Designing an antibody against a charged helical face of a UspA protein

A surface rich in glutamate and aspartate is awkward to bind. Its carboxylates are comfortable in water, and an antibody that covers them has to replace that water with hydrogen bonds or positive charges. Here, on a nucleotide-binding universal stress protein (UspA family) from Haloferacales, the acids share a mostly helical site with arginines and a few hydrophobic side chains.

The target sequence: MYDAILFPTDGSAGATRAFDHALELAEDQEATLHVLHVVDVLSPGASLHETIRERMVERGGSLVETLAAEGRERGVTVETAVREGDPAATIVDYASSEGVDVVVMPTHGRRELTKAVLGSVTDKVVRTGDVPVLVATFED

The starting antibody Fv: VH: EVQLEESGGGLVTPGGSLRLSCAASGYSISGAAMSWVRQTPEKRLEWVAFISSYLNRTSYPDTVKGRFTISRDDAKNTLYLQMSSLQSEDTAMYYCTRNEDGVPAYWGRGTTLTVSS VL: QAVVTQESALTTSPGETVTLTCRSSTGAITKKNRANWVQEKPDHLFTGLIGARNIRAAGVPVRFSGSLIGGKAALTITGAQTEDEAIYFCALAYGYDSVFGGGTKLTVL

Here is the predicted structure of the unmutated complex.
């Protein structure tokens, strides 16, 4: 029973499949779906040049609004956000500040190559957050 | 200027197959929800296929499920409707539609399918 | 399967406010049903007017508005114009599925 569901995404294929599960859960629970993208400030592009950082924020905005359009076409209330910071810490902070009931994440993200192991961001959110995490798996 | 142009309609005998195309211009169909809607000779509108904006999730009413398949080719900016096992009840003007901000705002001019012996 | 019912015909005059309604055989229409409105003008010219959450499509005059009233979806034309003479279809969406009403012929005299 959830009223607010957080879906953080980096735009990877694993994140895309986890989005489908988050969307189905939001529909079933009649919950608000929060779609969050975090621009990783430790990313070489983001830390090296302000223009590149601005482009990353713009791209993140396009990503979350594209997913929001998908969710709204199914009748789900969707809120979007782009934040800059450490991904795991930012996800945990967002969940607390927005009153999120559950976080839906993939087993691994853009930087992980092994499907059998929890991705580093997902692992950190599970270990450090106070909000339940649903970890979505996808076919190997 | 947004335009949708349907093509591929024609006369088909019962049990036949046909593929409709919808060429889009003035915008990209990538990331857009698209549908096929038909208007029967009795002037009723019937939705017949849907494809979602991002995940390409498809849906069909029971009347055509298993017989019709919606797809898109983003590189060609074209939406398709593959129809098989056609029956006389499928006779209609077929329209391609595109949603904008939750509204099926853009419609083509339609292509006619006639299923007759 | 739901049956979506609309008035078959309505007549109004230029400058008048007219409201078209749409109802479902399965019960009251709520925000979850995502009602939307489509206009058909002569020679099969279809245009989306109002979508989910009563959002007006781009280029649609502000005199067109959508609402939920008394368990029905409503399309209101405030200050009808002669060019508003058309057939208006309601559609109700359920998930990815949609059901159209039979359409209302609006005559503006």
């Amino acid at each position: 029973m959830y009223d607010a569901i957080l879906f953080p995404t980096d735009g990877s294929a694993g994140a895309t499949r986890a989005f489908d599960h988050a969307l189905e859960l939001a529909e079933d629970q009649e919950a608000t779906l929060h779609v969050l993208h975090v621009v990783d400030v430790l990313s070489p592009g983001a830390s090296l040049h302000e223009t590149i950082r601005e482009r990353m924020v713009e791209r993140g905005g396009s990503l979350v609004e594209t997913l929001a359009a998908e969710g709204r076409e199914r009748g789900v209330t969707v809120e979007t956000a782009v934040r800059e910071g450490d991904p795991a810490a930012t996800i945990v902070d967002y969940a607390s500040s927005e009153g999120v009931d559950v976080v839906v994440m993939p087993t691994h993200g853009r930087r992980e190559l092994t499907k059998a192991v929890l991705g580093s961001v997902t692992d950190k959110v599970v270990r450090t957050g106070d909000v339940p995490v649903l970890v979505a798996t996808f076919e190997d | 200027e947004v335009q949708l142009e349907e093509s591929g309609g024609g006369l088909v005998t019962p049990g036949g197959s046909l593929r409709l195309s919808c060429a889009a211009s003035g915008y990209s169909i990538s990331g857009a929800a698209m549908s096929w809607v038909r208007q029967t000779p009795e002037k009723r509108l019937e939705w017949v296929a849907f494809i979602s904006s991002y995940l390409n999730r498809t849906s069909y009413p029971d009347t055509v499920k298993g017989r019709f398949t919606i797809s898109r080719d983003d590189a060609k900016n074209t939406l398709y409707l593959q129809m098989s096992s056609l029956q006389s009840e499928d006779t209609a003007m077929y329209y391609c539609t595109r949603n904008e901000d939750g509204v099926p705002a853009y419609w083509g001019r339609g292509t006619t399918l006639t299923v007759s012996s | 399967q739901a049956v979506v019912t609309q008035e078959s015909a309505l007549t109004t005059s230029p400058g008048e406010t007219v409201t078209l309604t749409c109802r479902s055989s399965t019960g009251a229409i709520t925000k979850k049903n995502r009602a939307n409105w489509v206009q058909e003008k002569p020679d099969h010219l279809f245009t989306g007017l109002i979508g989910a959450r009563n959002i007006r499509a781009a280029g649609v005059p502000v005199r067109f508005s959508g609402s939920l009233i008394g368990g029905k979806a409503a399309l209101t034309i405030t200050g009808a114009q002669t060019e508003d003479e058309a057939i208006y279809f309601c559609a109700l969406a359920y998930g990815y599925d949609s059901v159209f009403g039979g359409g209302t012929k609006l005559t503006v005299l």

Numbering runs sequentially along each chain, without a standard antibody scheme. Residues labelled heavy-chain or light-chain, and all mutations, belong to the antibody. Every structure and binding outcome here is computed, and none is measured.

At the start, heavy-chain CDR-H2 lies against the target's T16, F19, D20, T66, L67 and E70. Heavy-chain CDR-H1 and CDR-H3 meet target E73, while the light chain reaches target E30 and the stretch from R72 to G75. Each candidate is made from, and compared with, the best design so far, called the template.

1. The predicted outcome of heavy-chain L55→R is a loss of binding. In the template, this CDR-H2 leucine rests against target F19, D20 and E70, and its backbone hydrogen-bonds to E70. Arginine might seem a natural partner for those acids, but the candidate has no reliable docked structure. A long, charged side chain may fit poorly beside the phenylalanine.

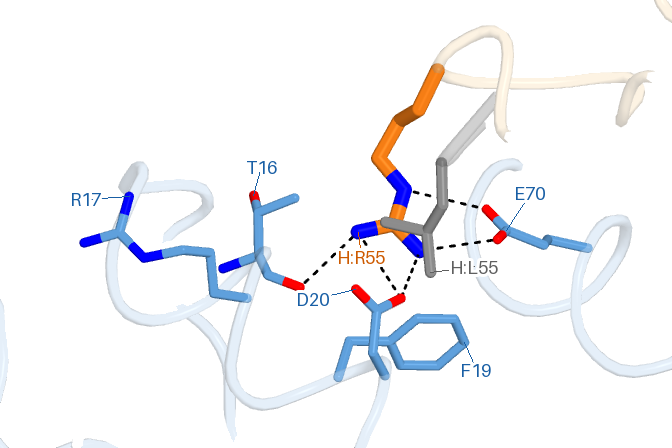
Heavy-chain L55→R near target F19, D20 and E70, with the old side chain in gray, the new one in orange and target residues in blue. Each close-up shows one of several predicted models, with close polar atoms joined by dashes; only those that persist from model to model count as bonds in the text.

2. Checked computationally, light-chain R34→K looks like a downgrade. The CDR-L1 arginine hydrogen-bonds to the backbone of target E73 and lies against R74 and G75, whereas the lysine version cannot be placed with confidence. Since the charge is unchanged, the reach and flat shape of the guanidinium group probably matter.

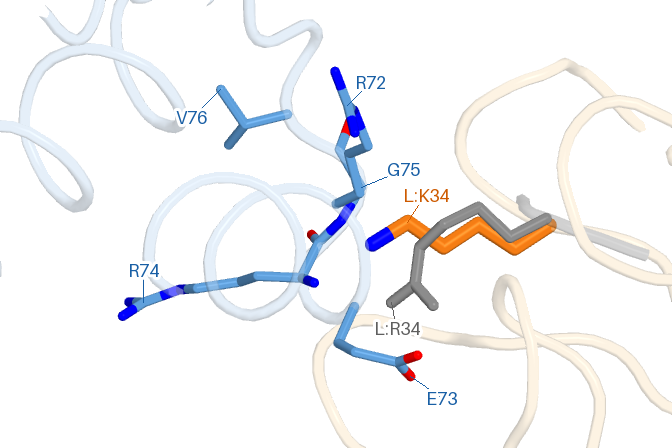
Light-chain R34→K, laid onto the template's pose, near target E73, R74 and G75.

3. The computed verdict on heavy-chain Y54→N + light-chain R34→V + light-chain G95→S is reduced binding. The tyrosine hydrogen-bonds to target T16 and covers T66, L67 and E70, a spread that asparagine is too small to match. Valine cannot make the arginine's side-chain hydrogen bond, and the CDR-L3 glycine only grazes the target. The pose is uncertain, and no mutation can be singled out.

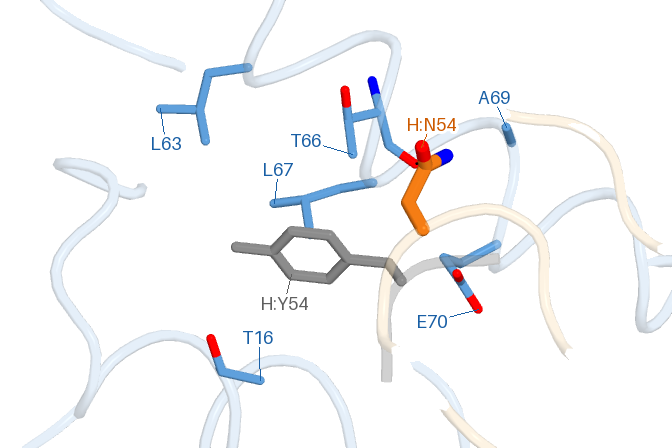
Heavy-chain Y54→N near target T16, T66, L67 and E70.

4. Following heavy-chain L55→D + heavy-chain R57→Y + light-chain R53→K, the antibody is expected to bind less tightly. Heavy-chain R57 forms salt bridges with target D20 and E24, and light-chain R53 sits near target R72, a like-charge pairing that lysine would preserve. No dependable pose emerges. Removing a positive charge while adding a negative one beside target D20 and E70 is a plausible cause.

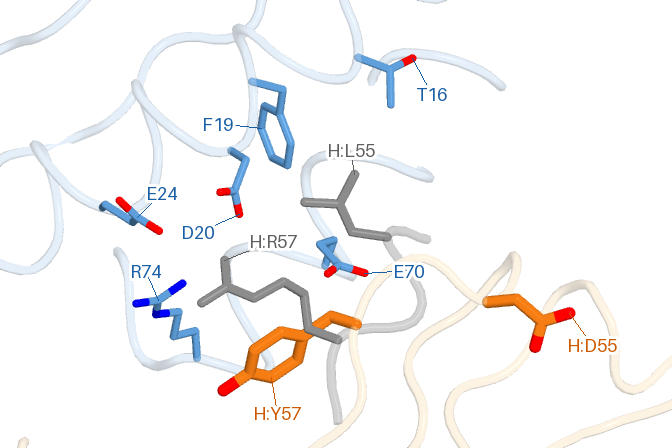
Heavy-chain L55→D + R57→Y, laid onto the template's pose, near target D20, E24 and E70.

5. The modelled effect of heavy-chain F50→L + L55→Y on binding is negative. The phenylalanine only brushes target E73, while the tyrosine puts a bulky ring where leucine meets target F19 and D20. Crowding is possible, but without a trustworthy structure the two mutations cannot be separated.

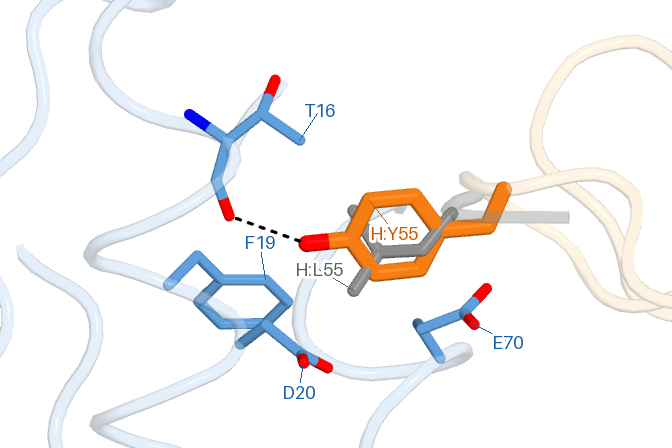
Heavy-chain L55→Y near target T16, F19, D20 and E70.

6. Next to the template, the heavy-chain Y54→F + L55→I candidate is predicted to bind worse. Both swaps are conservative, yet its placement is unresolved. Phenylalanine lacks the hydroxyl that bonds to target T16, and isoleucine branches next to a backbone that bonds to target E70. Either could disturb the loop.

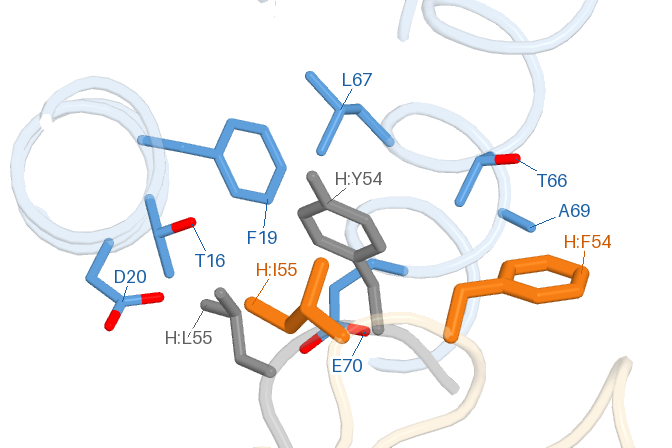
Heavy-chain Y54→F + L55→I near target T16, F19, L67 and E70.

7. Heavy-chain L55→V results in a predicted loss of binding. The leucine's packing on target F19, D20 and E70 gives way to an uncertain pose. Valine is also nonpolar, but shorter and beta-branched, so hydrophobicity alone does not appear to be enough in this template.

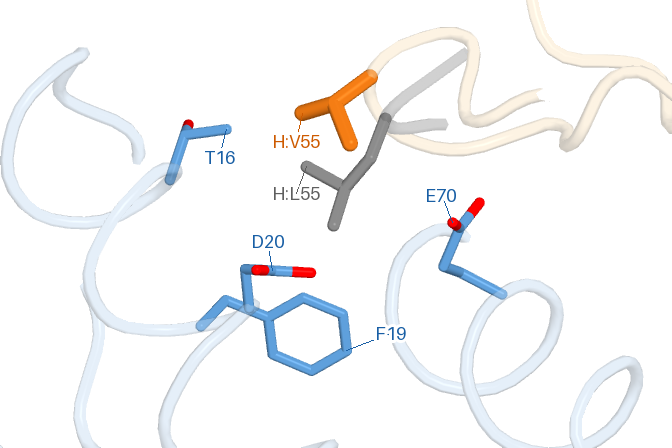
Heavy-chain L55→V, laid onto the template's pose, near target F19, D20 and E70.

8. In silico, heavy-chain Y54→N + light-chain G95→D looks like a step down, with no well-defined complex. The ring that covers target T66 and L67 is gone, and an acid replaces a glycine lying close to target E27, E73 and R74. Lost packing and charge repulsion are both reasonable suspects.

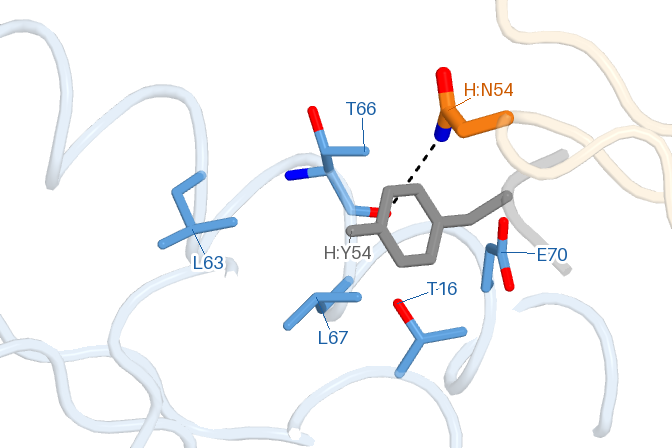
Heavy-chain Y54→N near target T16, L63, T66, L67 and E70.

9. For heavy-chain S53→A + L55→S + G102→S, the modelled verdict is weaker binding. Heavy-chain S53 holds target E70 through both its hydroxyl and its backbone, and alanine has no hydroxyl to offer. The leucine's packing surface shrinks too, while the CDR-H3 glycine scarcely meets target E73. No credible pose shows which change matters.

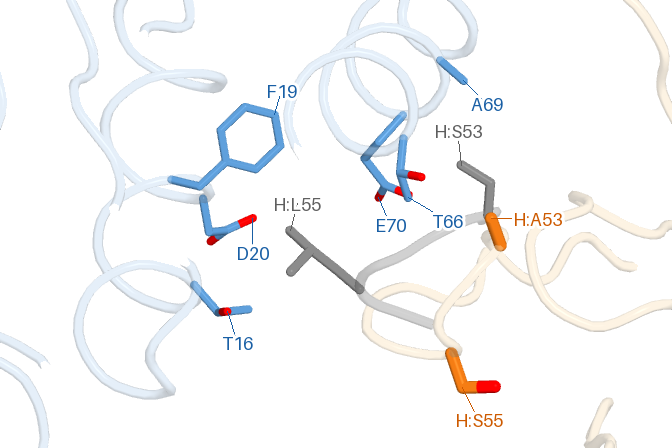
Heavy-chain S53→A + L55→S, laid onto the template's pose, near target F19, D20 and E70.

10. With heavy-chain S53→K + R57→L, the antibody is predicted to hold the target less tightly. Lysine brings a positive charge near target E70, but may be too long for the serine's close hydrogen bonding. Leucine cannot keep the salt bridges to target D20 and E24. These remain inferences, as the docking is unreliable.

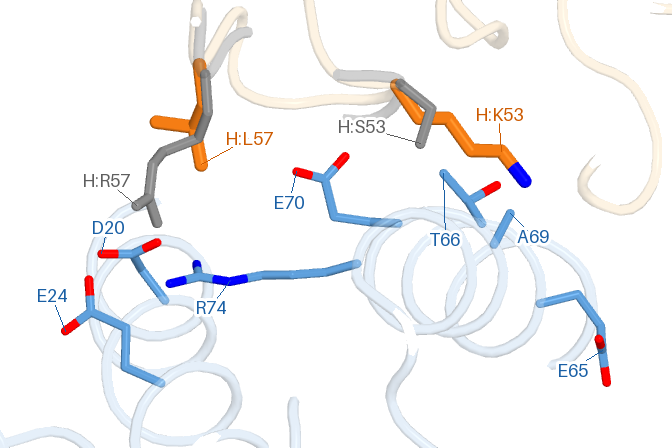
Heavy-chain S53→K + R57→L, laid onto the template's pose, near target D20, E24 and E70.

11. Heavy-chain A33→Q has a negative effect on predicted binding. This CDR-H1 alanine sits directly against target E73. Glutamine could in principle hydrogen-bond to the acid, but the candidate finds no convincing pose, perhaps because the space is too tight for a long polar side chain.

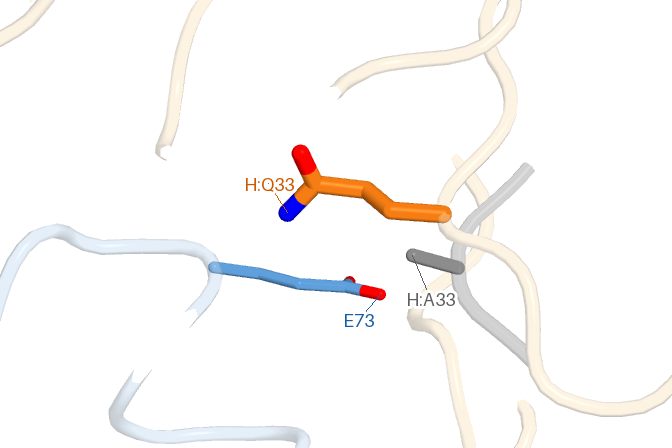
Heavy-chain A33→Q beside target E73.

12. Compared with the template, heavy-chain A33→P is predicted to bind far better. Proline keeps the contact with target E73 and adds packing on A69. Nearby, heavy-chain S53 trades a hydrogen bond to target E70 for one to the backbone of T66. The compact ring probably fills the space against the helix and may stiffen CDR-H1. This candidate becomes the template.

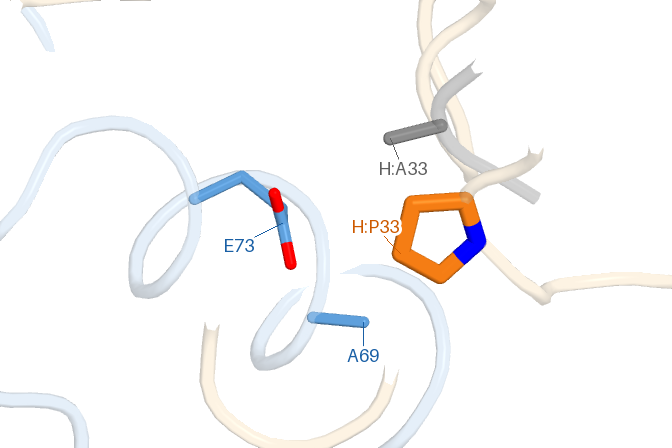
Heavy-chain A33→P beside target A69 and E73.

13. The computed outcome of heavy-chain Y54→F + light-chain Y96→L is a large loss of binding. Phenylalanine keeps the tyrosine's present contacts with target F19, T66, L67 and E70, and adds T16. The light-chain tyrosine, which in this template hydrogen-bonds to target E70 and packs on R74, becomes a leucine that hardly reaches the target. That points toward the light-chain mutation, although neither is tested alone.

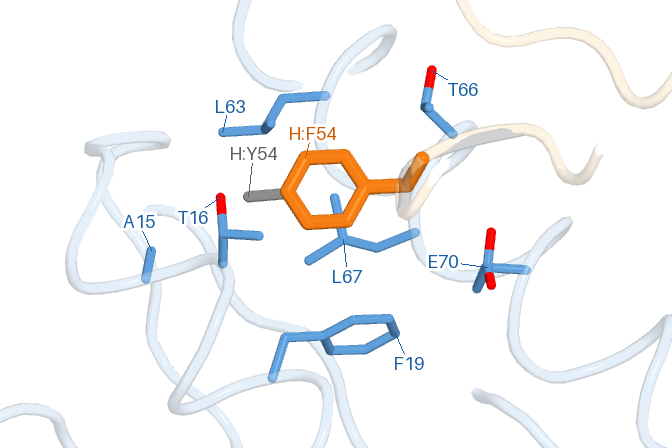
Heavy-chain Y54→F near target T16, F19, T66, L67 and E70.

14. Checked in the model, heavy-chain G31→S + heavy-chain N99→K + light-chain K31→R looks like an upgrade. The CDR-H3 asparagine only skims target E73 in this template, whereas lysine packs against it and forms a salt bridge. The new serine and arginine make only glancing contact. Elsewhere, light-chain R34 gains packing on target R74, and light-chain K32 loses its salt bridge to target E30. The new charge pair is the likeliest explanation, though it is not isolated, and all three mutations join the template.

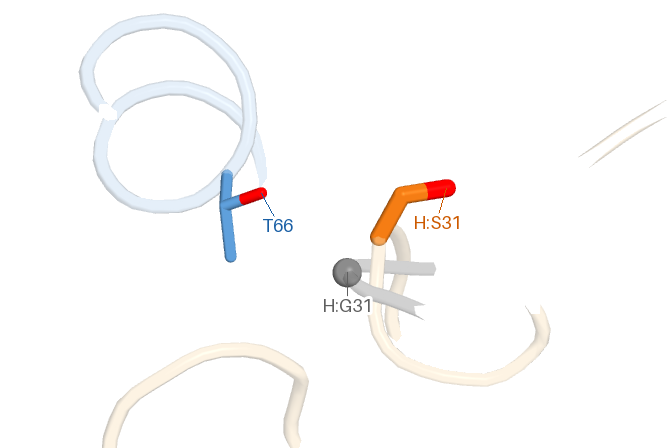
Heavy-chain G31→S beside target T66.

15. The predicted verdict on heavy-chain S30→H + light-chain A57→I is improved binding. Histidine, like the serine before it, only grazes target T66, and the CDR-L2 position has no persistent target contact with either side chain. The contacts do not explain the gain. Both mutations are carried forward.

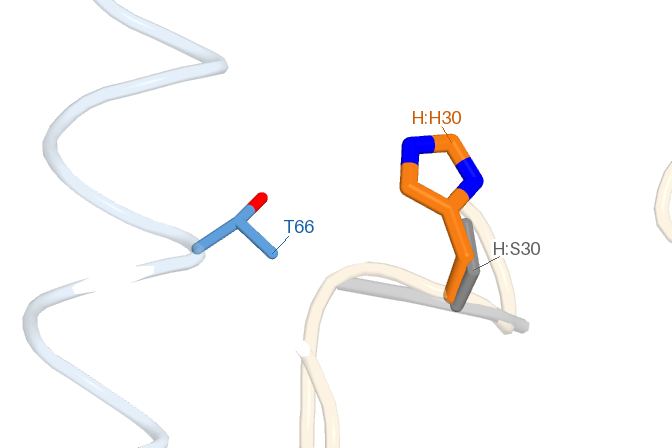
Heavy-chain S30→H beside target T66.

16. Following heavy-chain S53→N + L55→S, the antibody is expected to bind about as tightly as the template. Asparagine keeps the bond to the backbone of target T66 but gives up some of the bonding to E70. The new serine loses the leucine's packing and offers its hydroxyl to E70 instead. Heavy-chain S52 also settles against E70, and light-chain R34 pairs with target E27 while nearing the like-charged R74. Gains and losses seem to cancel, so leucine is replaceable in this setting. The template stays as it is.

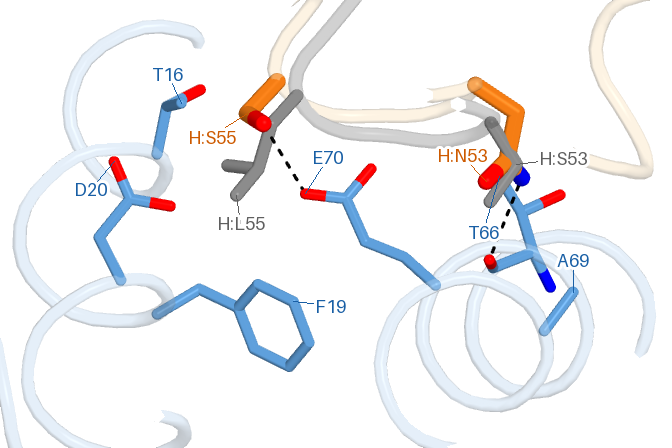
Heavy-chain S53→N + L55→S near target F19, D20, T66 and E70.

17. The computed effect of heavy-chain S52→T + heavy-chain R57→Y + light-chain R53→Y is strongly negative. Threonine adds a methyl group where serine hydrogen-bonds to target E70, and the heavy-chain tyrosine cannot keep the salt bridge to target D20. The light-chain arginine lies only loosely near target G75 and T77. Two positive charges leave an antibody facing an acidic surface, which may contribute, but no firm pose is available to confirm it.

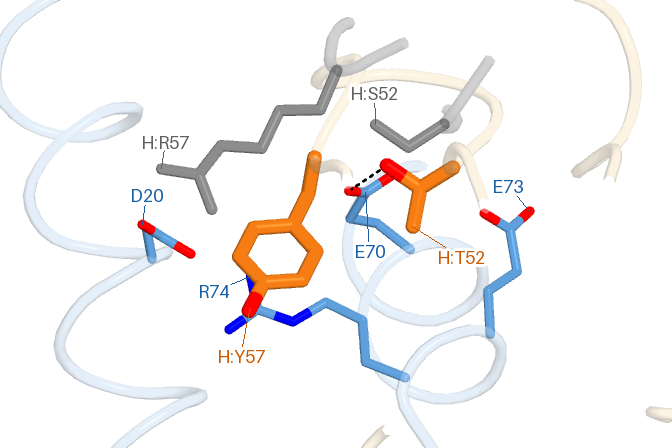
Heavy-chain S52→T + R57→Y near target D20, E70, E73 and R74.

The best design is candidate 15, which has a confidently modelled interface and is predicted to bind far better than the start. It carries heavy-chain S30→H + G31→S + A33→P + N99→K and light-chain K31→R + A57→I.

Its sequence: VH: EVQLEESGGGLVTPGGSLRLSCAASGYSIHSAPMSWVRQTPEKRLEWVAFISSYLNRTSYPDTVKGRFTISRDDAKNTLYLQMSSLQSEDTAMYYCTRKEDGVPAYWGRGTTLTVSS VL: QAVVTQESALTTSPGETVTLTCRSSTGAITRKNRANWVQEKPDHLFTGLIGARNIRIAGVPVRFSGSLIGGKAALTITGAQTEDEAIYFCALAYGYDSVFGGGTKLTVL

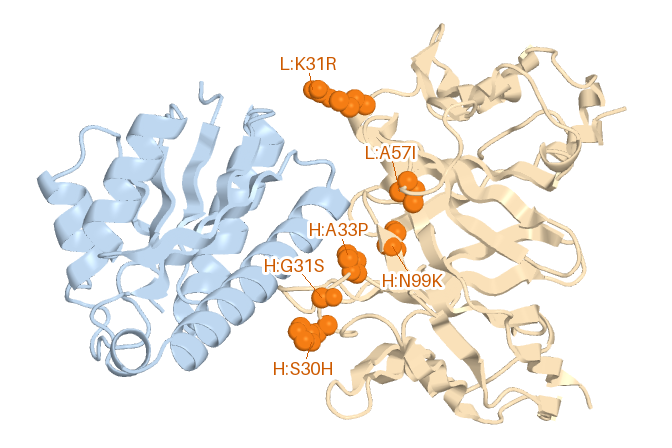
The final complex, with the target in pale blue, the antibody in pale orange and the side chains that differ from the start as orange spheres.

The predictions favor a binder built around target E70 and E73. Around E70, they favor small hydrogen-bond donors at heavy-chain 52 and 53, backed by the loop's backbone, and an aromatic ring at heavy-chain 54 covering target F19, T66 and L67. Heavy-chain 55 suits leucine, although serine is tolerated alongside heavy-chain N53. Around E73, they favor compact proline at heavy-chain 33, the clearest single gain, with lysine at heavy-chain 99 to pair with the acid and arginine at light-chain 34 to bond to its backbone.

At the edges, the best model pairs heavy-chain R57 with target D20 and light-chain R31 with target E30, and rests light-chain Y96 on target R74. The predictions argue against glutamine at heavy-chain 33, arginine or valine at heavy-chain 55, and lysine at light-chain 34. On the less direct evidence of combined mutations, they also discourage adding acids, removing heavy-chain R57 or shrinking the interface tyrosines. Positive charge appears to help where its shape fits the site.